Side-chain edits in a minibinder against a viral methyltransferase

The target was a methyltransferase from a viral metagenome.

Target sequence: MPSIDLAFLLTLKDDITQYHCFIETGTYNGDTTFSIEPYFNTVYTIEFSEKYYRNTKNRYNGNKIQFILGDSSIVFNTLLPTLTDRCIFFLDGHWSCGDTGRSEKDCPLVEEITHINNLFRNDAIIIIDDYRVFGTDTWQNINKEHLLSILEKRITNMYHLDSECAKDDRLIIHIKKISE

Starting binder sequence: GMTEKELRKRVRFLLSKGKVKEANKATQKFLDENAPEYAERMAKILGMSPEEFLKKVKERLKQQ

Folding the sequences together gives this model.
């Protein structure tokens, strides 16, 4: 049920345990959020739906997860400037046929990637789910080349991995910290 | 002042045109006009004072 877990994260990089902060878009019912929580110092999870936000937050009794109700395209604009640790970004709130509460034209992925590139200064790993829908009529403004061009000066690695839904359905991008 | 929803529309439009600096200015204006309420909410989540939150965000937005 969780989209990703520790076993998945361990495949991404040898020093993955040095990434102390996890940022998720699309909390939903918290399956991924709670699954990865033990392995990070801080987790930020952003949910657009007040229903999912409230229901999921109410089930949590720890102190590592910070639940944020809001639009990730705006939240990133003001959250990312405050973050200093290496981060893993799981961008999964853009799925139009999921329970995100967003319409097809409300996909925030370009904004999210732009904010990460411009406002987050450390090393990061970016995990983008639902690659199979990129460039379709529903998602006509979302394509891999565009996202990579935004991150061009920072990319150190890029590849695809399987999701539970499809082969090569996850786009994985590693970016380096900004010098100076 | 501008609402969060209005800011989202403005930022999305500007970014669709590649206008990152203009999007940052719009965010700066939003913070200047709505800072008490928004800053208090975000600062509480982030475990810092509203003043520290605004300083960090505004400094980063100007670096573009």
């Amino acid at each position: 049920m969780p989209s990703i877990d520790l076993a998945f994260l361990l495949t991404l990089k040898d020093d993955i345990t040095q990434y102390h902060c996890f940022i998720e878009t699309g909390t939903y019912n918290g399956d991924t959020t709670f699954s990865i929580e033990p392995y990070f110092n801080t987790v930020y999870t952003i949910e657009f739906s007040e229903k999912y936000y409230r229901n999921t937050k109410n089930r949590y009794n720890g102190n590592k997860i910070q639940f944020i109700l809001g639009d990730s395209s705006i939240v990133f604009n003001t959250l990312l400037p405050t973050l200093t640790d290496r981060c893993i970004f799981f961008l999964d709130g853009h799925w139009s046929c999921g329970d995100t509460g967003r319409s097809e034209k409300d996909c925030p992925l370009v904004e999210e990637i732009t904010h990460i590139n411009n406002l987050f200064r450390n090393d990061a790993i970016i995990i983008i789910d639902d690659y199979r829908v990129f460039g379709t009529d529903t998602w006509q403004n979302i394509n891999k080349e565009h996202l990579l061009s935004i991150l061009e000066k920072r990319i150190t690695n890029m590849y695809h991995l399987d999701s539970e839904c499809a082969k090569d359905d996850r786009l994985i991008i590693h970016i380096k910290k900004i010098s100076e | 002042g501008m609402t969060e929803k209005e800011l989202r529309k403005r930022v999305r439009f500007l970014l669709s045109k590649g206008k990152v600096k203009e999007a940052n200015k719009a965010t700066q204006k939003f913070l200047d006009e709505n800072a008490p309420e928004y800053a208090e909410r975000m600062a509480k989540i982030l475990g810092m004072s509203p003043e520290e939150f605004l300083k960090k965000v505004k400094e980063r937005l100007k670096q573009q």

All structures and binding outcomes described here were computed, and none was measured by experiment.

1. The edit V to L at position 11 was predicted to stabilize the complex greatly. In the binder's first helix, valine had only grazed target N77 and H115, and leucine extended this light contact to S73 and I74. The longer side chain probably filled the space better, and leucine also favors helices. Although binder R12 lost its packing against target D106, this design became the baseline.

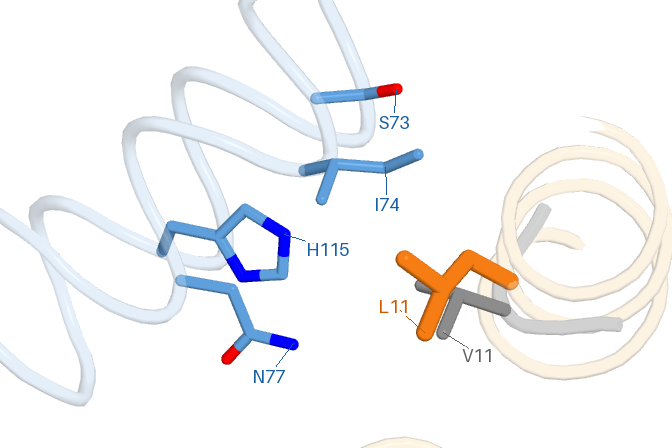
V to L at position 11, with the old side chain gray, the new one orange, and target S73, I74, N77 and H115 blue. Each close-up shows one of several predicted models, with close polar atoms joined by dashes; the discussion ignores those that don't recur across predictions.

2. Changing E to V at position 4 was predicted to destabilize the complex severely. The glutamate, early in the first helix, had just brushed target I74, and with valine the binder could not be placed reliably. So faint a contact did not explain the result.

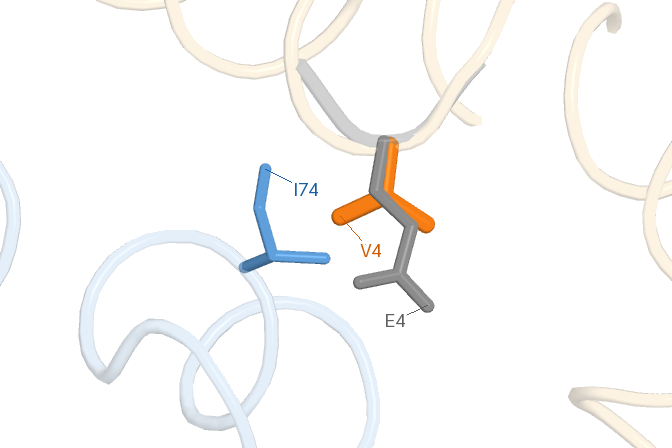
E to V at position 4, beside target I74.

3. Two edits, L to V at position 11 and Y to N at position 38, were together predicted to destabilize the complex greatly. The first undid the earlier gain. The second removed a ring in the binder's second helix that had lain against target T78 and hydrogen-bonded to it. No dependable binding arrangement emerged, and both edits may have contributed.

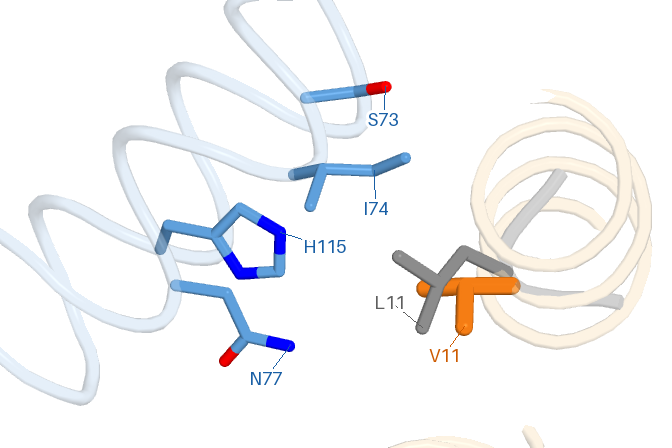
L to V at position 11, overlaid on the earlier pose, with target S73, I74, N77 and H115.

4. The edit L to K at position 61 was predicted to destabilize the complex strongly. Leucine in the third helix had made a hydrophobic contact with target L119, whereas the lysine design had no well-defined position on the target. A charge was probably unwelcome against this nonpolar side chain.

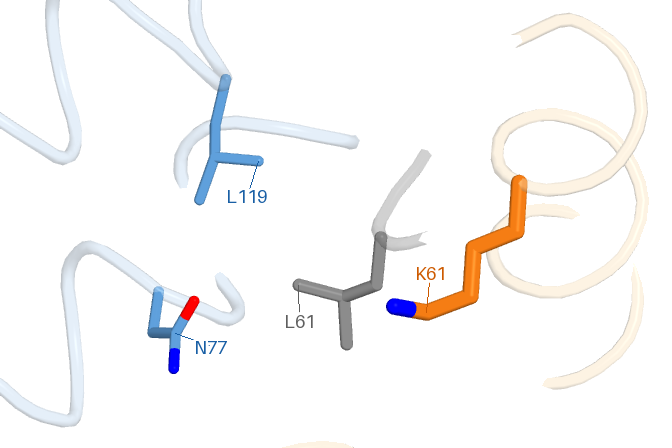
L to K at position 61, overlaid on the earlier pose, with target N77 and L119.

5. Combining L to Y at position 7 with R to N at position 12 was predicted to destabilize the complex sharply. In the baseline's first helix, L7 rested on target I74, while R12 formed salt bridges with target D106 and E111 and a hydrogen bond to the C107 backbone. The new binding geometry was uncertain. Short, neutral asparagine could not have supplied those salt bridges, but its effect was not separable from that of the bulkier tyrosine.

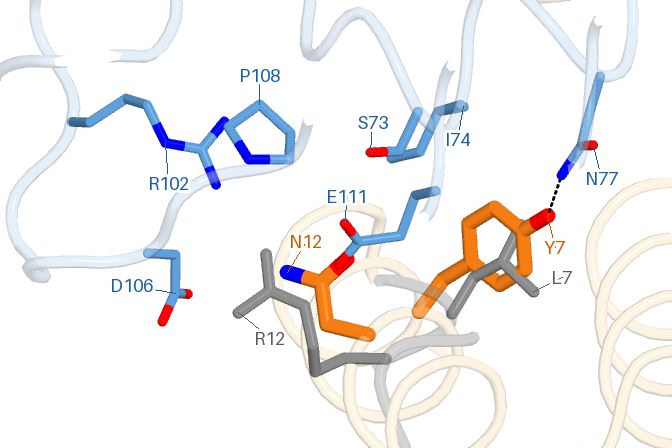
L to Y at position 7 and R to N at position 12, with target residues including I74, D106 and E111.

6. At the binder's C-terminus, Q to R at position 64 was predicted to destabilize the complex greatly. Glutamine had touched target N118 and L119 and hydrogen-bonded to the N118 backbone. The arginine design could not be positioned with confidence. Added positive charge may have been unfavorable in the region of target R121.

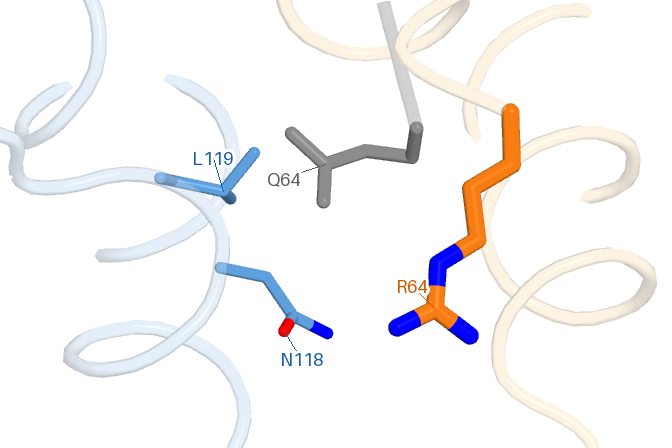
Q to R at position 64, near target N118 and L119.

7. Changing R to K at position 8 was predicted to stabilize the complex. From the first helix, lysine kept the salt bridges to target D71 and D106, gained contact with S73, and avoided arginine's close approach to the positive target residue R102. Reduced repulsion plausibly outweighed the loss of the hydrogen bond between binder R12 and the target C107 backbone. K8 joined L11 in the baseline.

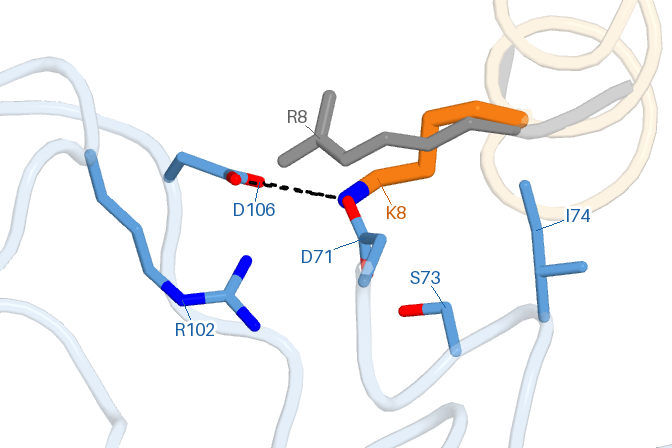
R to K at position 8, with target D71, S73, I74, R102 and D106.

8. The edit Q to L at position 64 was predicted to destabilize the complex severely. The terminal glutamine of this baseline lay against target N118, and leucine reached both N118 and L119. The contacts therefore did not account for the loss, though a probably exposed chain end may have suited a neutral polar residue better.

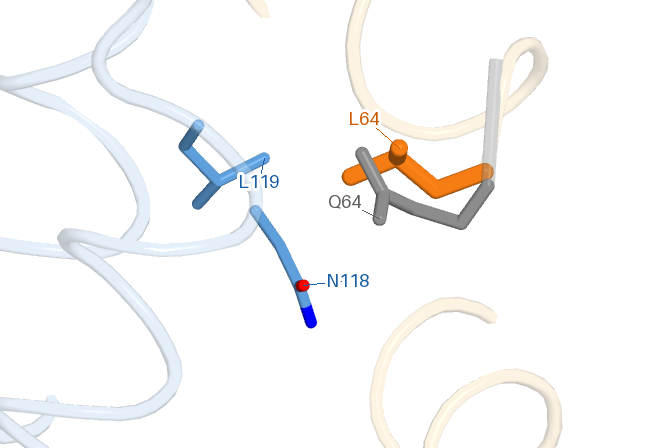
Q to L at position 64, near target N118 and L119.

9. In the second helix, T to A at position 27 was predicted to destabilize the complex strongly. Threonine had both nestled against target N77 and hydrogen-bonded to it. With alanine, which is smaller and has no hydroxyl, no reliable binding mode was found, suggesting that this polar contact helped to locate the helix.

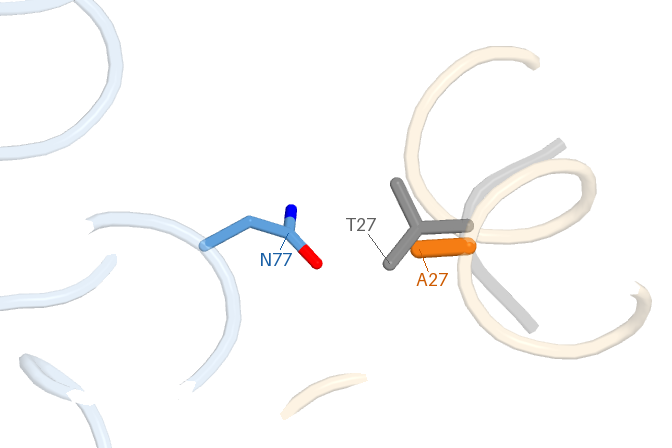
T to A at position 27, beside target N77.

10. The edit L to I at position 46 was predicted to stabilize the complex. Leucine in the second helix had contacted target Y44, L79 and T82, and isoleucine retained only L79 and T82. Its different branching may have fitted that surface more comfortably, although the contacts alone did not explain the gain. I46 was carried forward with K8 and L11.

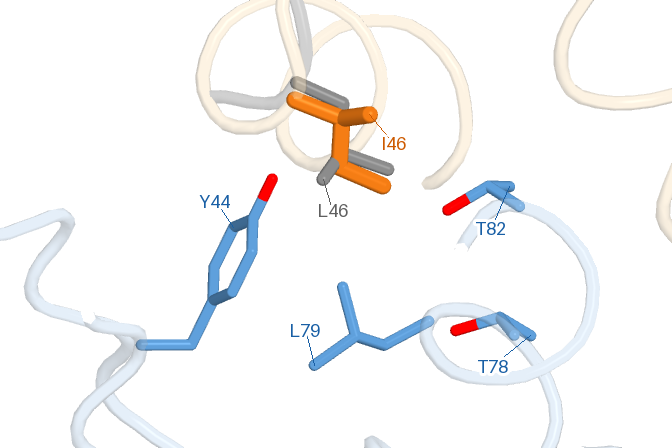
L to I at position 46, with target Y44, T78, L79 and T82.

11. Applied to the updated baseline, E to V at position 4 was predicted to destabilize the complex greatly, as before. Here glutamate sat against target I74, which valine scarcely reached. In both backgrounds, valine's shorter reach, lack of charge or weaker preference for helices could have mattered.

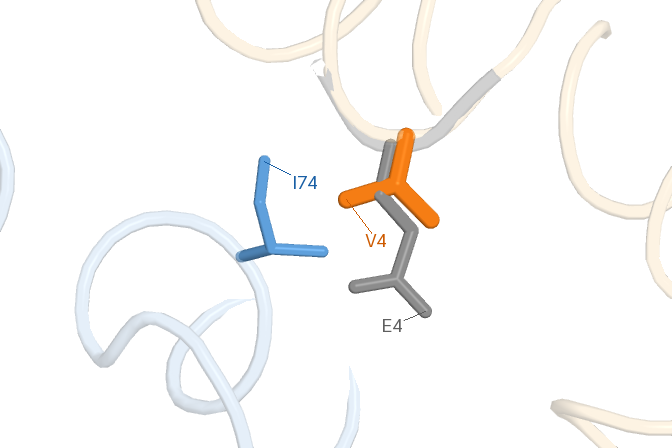
E to V at position 4, beside target I74.

12. Changing M to F at position 48 was predicted to destabilize the complex sharply. Both side chains met target T82 from the loop between the second and third helices, but binder R60 lost its hydrogen bond to the target L119 backbone. Replacing a flexible chain with a rigid ring may have disturbed the seating of the third helix.

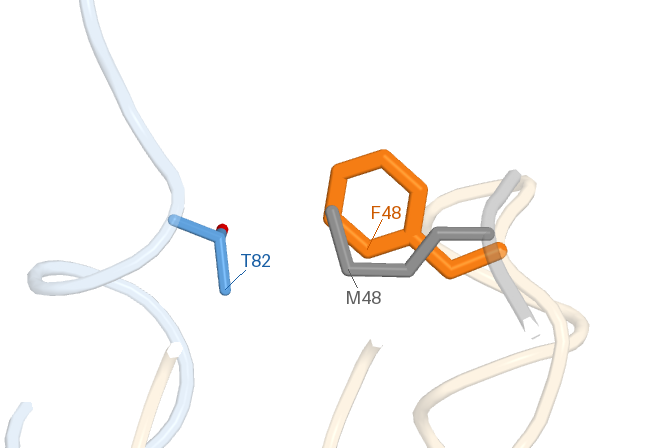
M to F at position 48, beside target T82.

13. Together, L to N at position 11 and R to W at position 60 were predicted to destabilize the complex severely. Binder L11 had lightly touched target S73, I74, N77, E111 and H115. Binder R60, in the third helix, had lain along target P81, L119 and R121 and bonded to the L119 backbone. The design had no trustworthy placement, for which the polar asparagine, the bulky tryptophan or both could have been responsible.

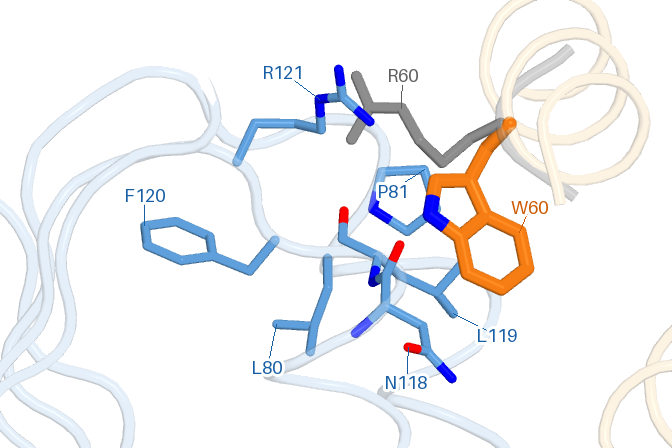
R to W at position 60, overlaid on the earlier pose, with target residues including P81, L119 and R121.

14. The edit R to V at position 12 was predicted to destabilize the complex greatly. Arginine had paired with the acidic target residues D106 and E111, whereas valine made no consistent contact. The binder shifted, and its R60 lost the hydrogen bond to the target L119 backbone. The salt bridges thus appeared to help orient the whole binder.

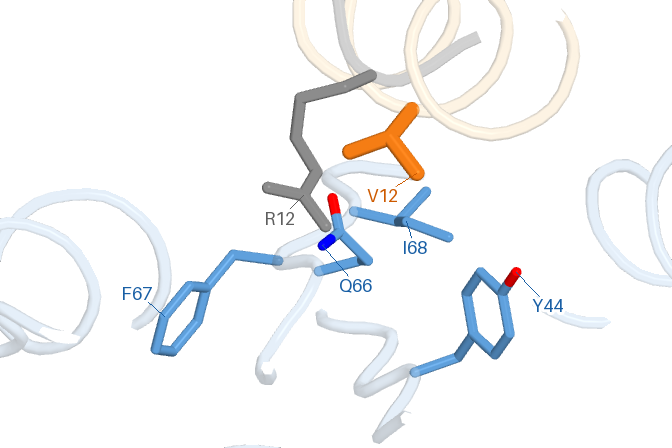
R to V at position 12, with the old binder overlaid on the new pose and target Y44, Q66, F67 and I68 drawn.

15. Changing Y to F at position 38 was predicted to destabilize the complex strongly. Phenylalanine still lay against target T78 and also reached I74, but it could not form tyrosine's hydrogen bond to T78. Because the two residues differ only by a hydroxyl, that bond was probably worth more than the added nonpolar contact.

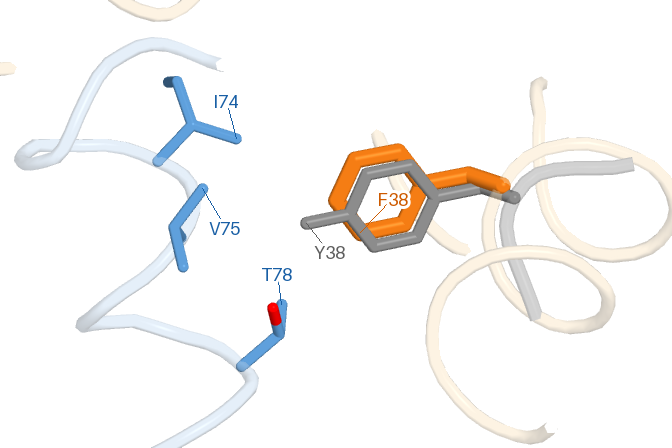
Y to F at position 38, with target I74, V75 and T78.

16. Pairing R to M at position 41 with R to S at position 60 was predicted to destabilize the complex greatly. In the second helix, methionine lost arginine's hydrogen bond to the target L69 backbone and found no lasting partner. Serine kept contact with target P81 but gave up L119, including the backbone hydrogen bond, and R121. New contacts from binder M42 to target L79 and from binder I45 to target Q66 evidently did not compensate. Neither edit could be blamed alone.

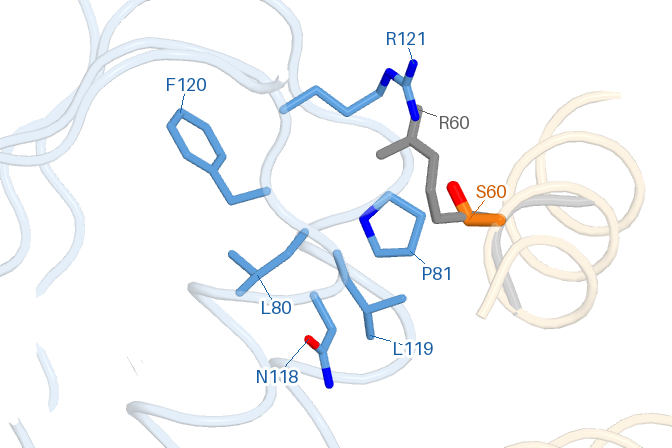
R to S at position 60, with target residues including P81, L119 and R121.

17. Pairing L to V at position 15 with Q to T at position 64 was predicted to stabilize the complex. In the first helix, valine preserved leucine's contacts with target E111 and T114 and added V110. Threonine only skimmed target N118 and lost the hydrogen bond to its backbone, but binder V20 now packed against N118 and binder N24 hydrogen-bonded to it. The smaller side chains may have let the second helix settle closer. Their separate effects were unknown, and both edits were kept.

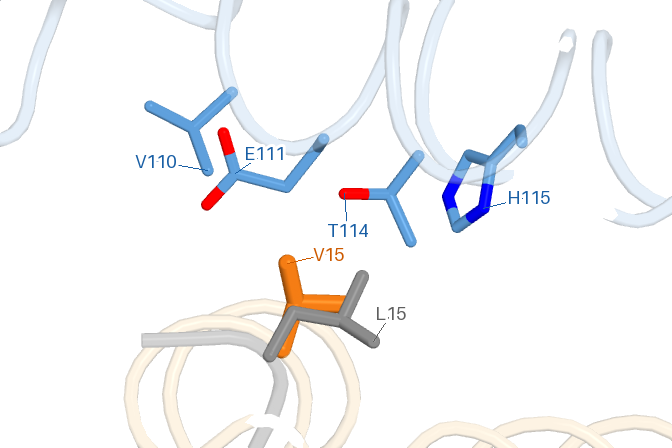
L to V at position 15, with target V110, E111, T114 and H115.

The best design overall was design 17, which carried K8, L11, V15, I46 and T64. Together these edits were predicted to stabilize the complex greatly relative to the start, and the interface was modelled with confidence.

Final binder sequence: GMTEKELKKRLRFLVSKGKVKEANKATQKFLDENAPEYAERMAKIIGMSPEEFLKKVKERLKQT

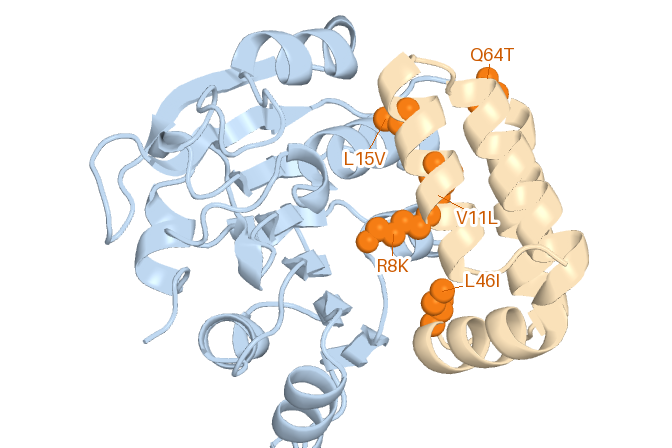
The whole final complex, with the target pale blue, the binder pale orange, and side chains that differ from the start as orange spheres.

For this target, the predictions favored an interface shared among all three binder helices. In the first, they favored positive side chains facing the target's acids, with K8 paired to target D71 and R12 to target E111 in the final model. Around these, binder E4 and L7 covered target I74, leucine was preferred to valine at position 11, and binder V15 met target V110, E111 and T114.

In the second helix, the predictions favored hydroxyl-bearing T27 and Y38 as hydrogen-bond partners for target N77 and T78. Beyond them, the binder's nonpolar I46, M48, F53 and V57 covered the target helix from T78 to T82, and binder R60 and L61 held target L119. Position 64 fared best with a neutral polar residue.

The predictions disfavored removing those hydroxyls or the charge at position 12, and likewise valine at position 4, phenylalanine at 48, lysine at 61, and arginine or leucine at 64. The predicted gains all came from conservative edits that adjusted a side chain's size or shape while preserving its chemical character.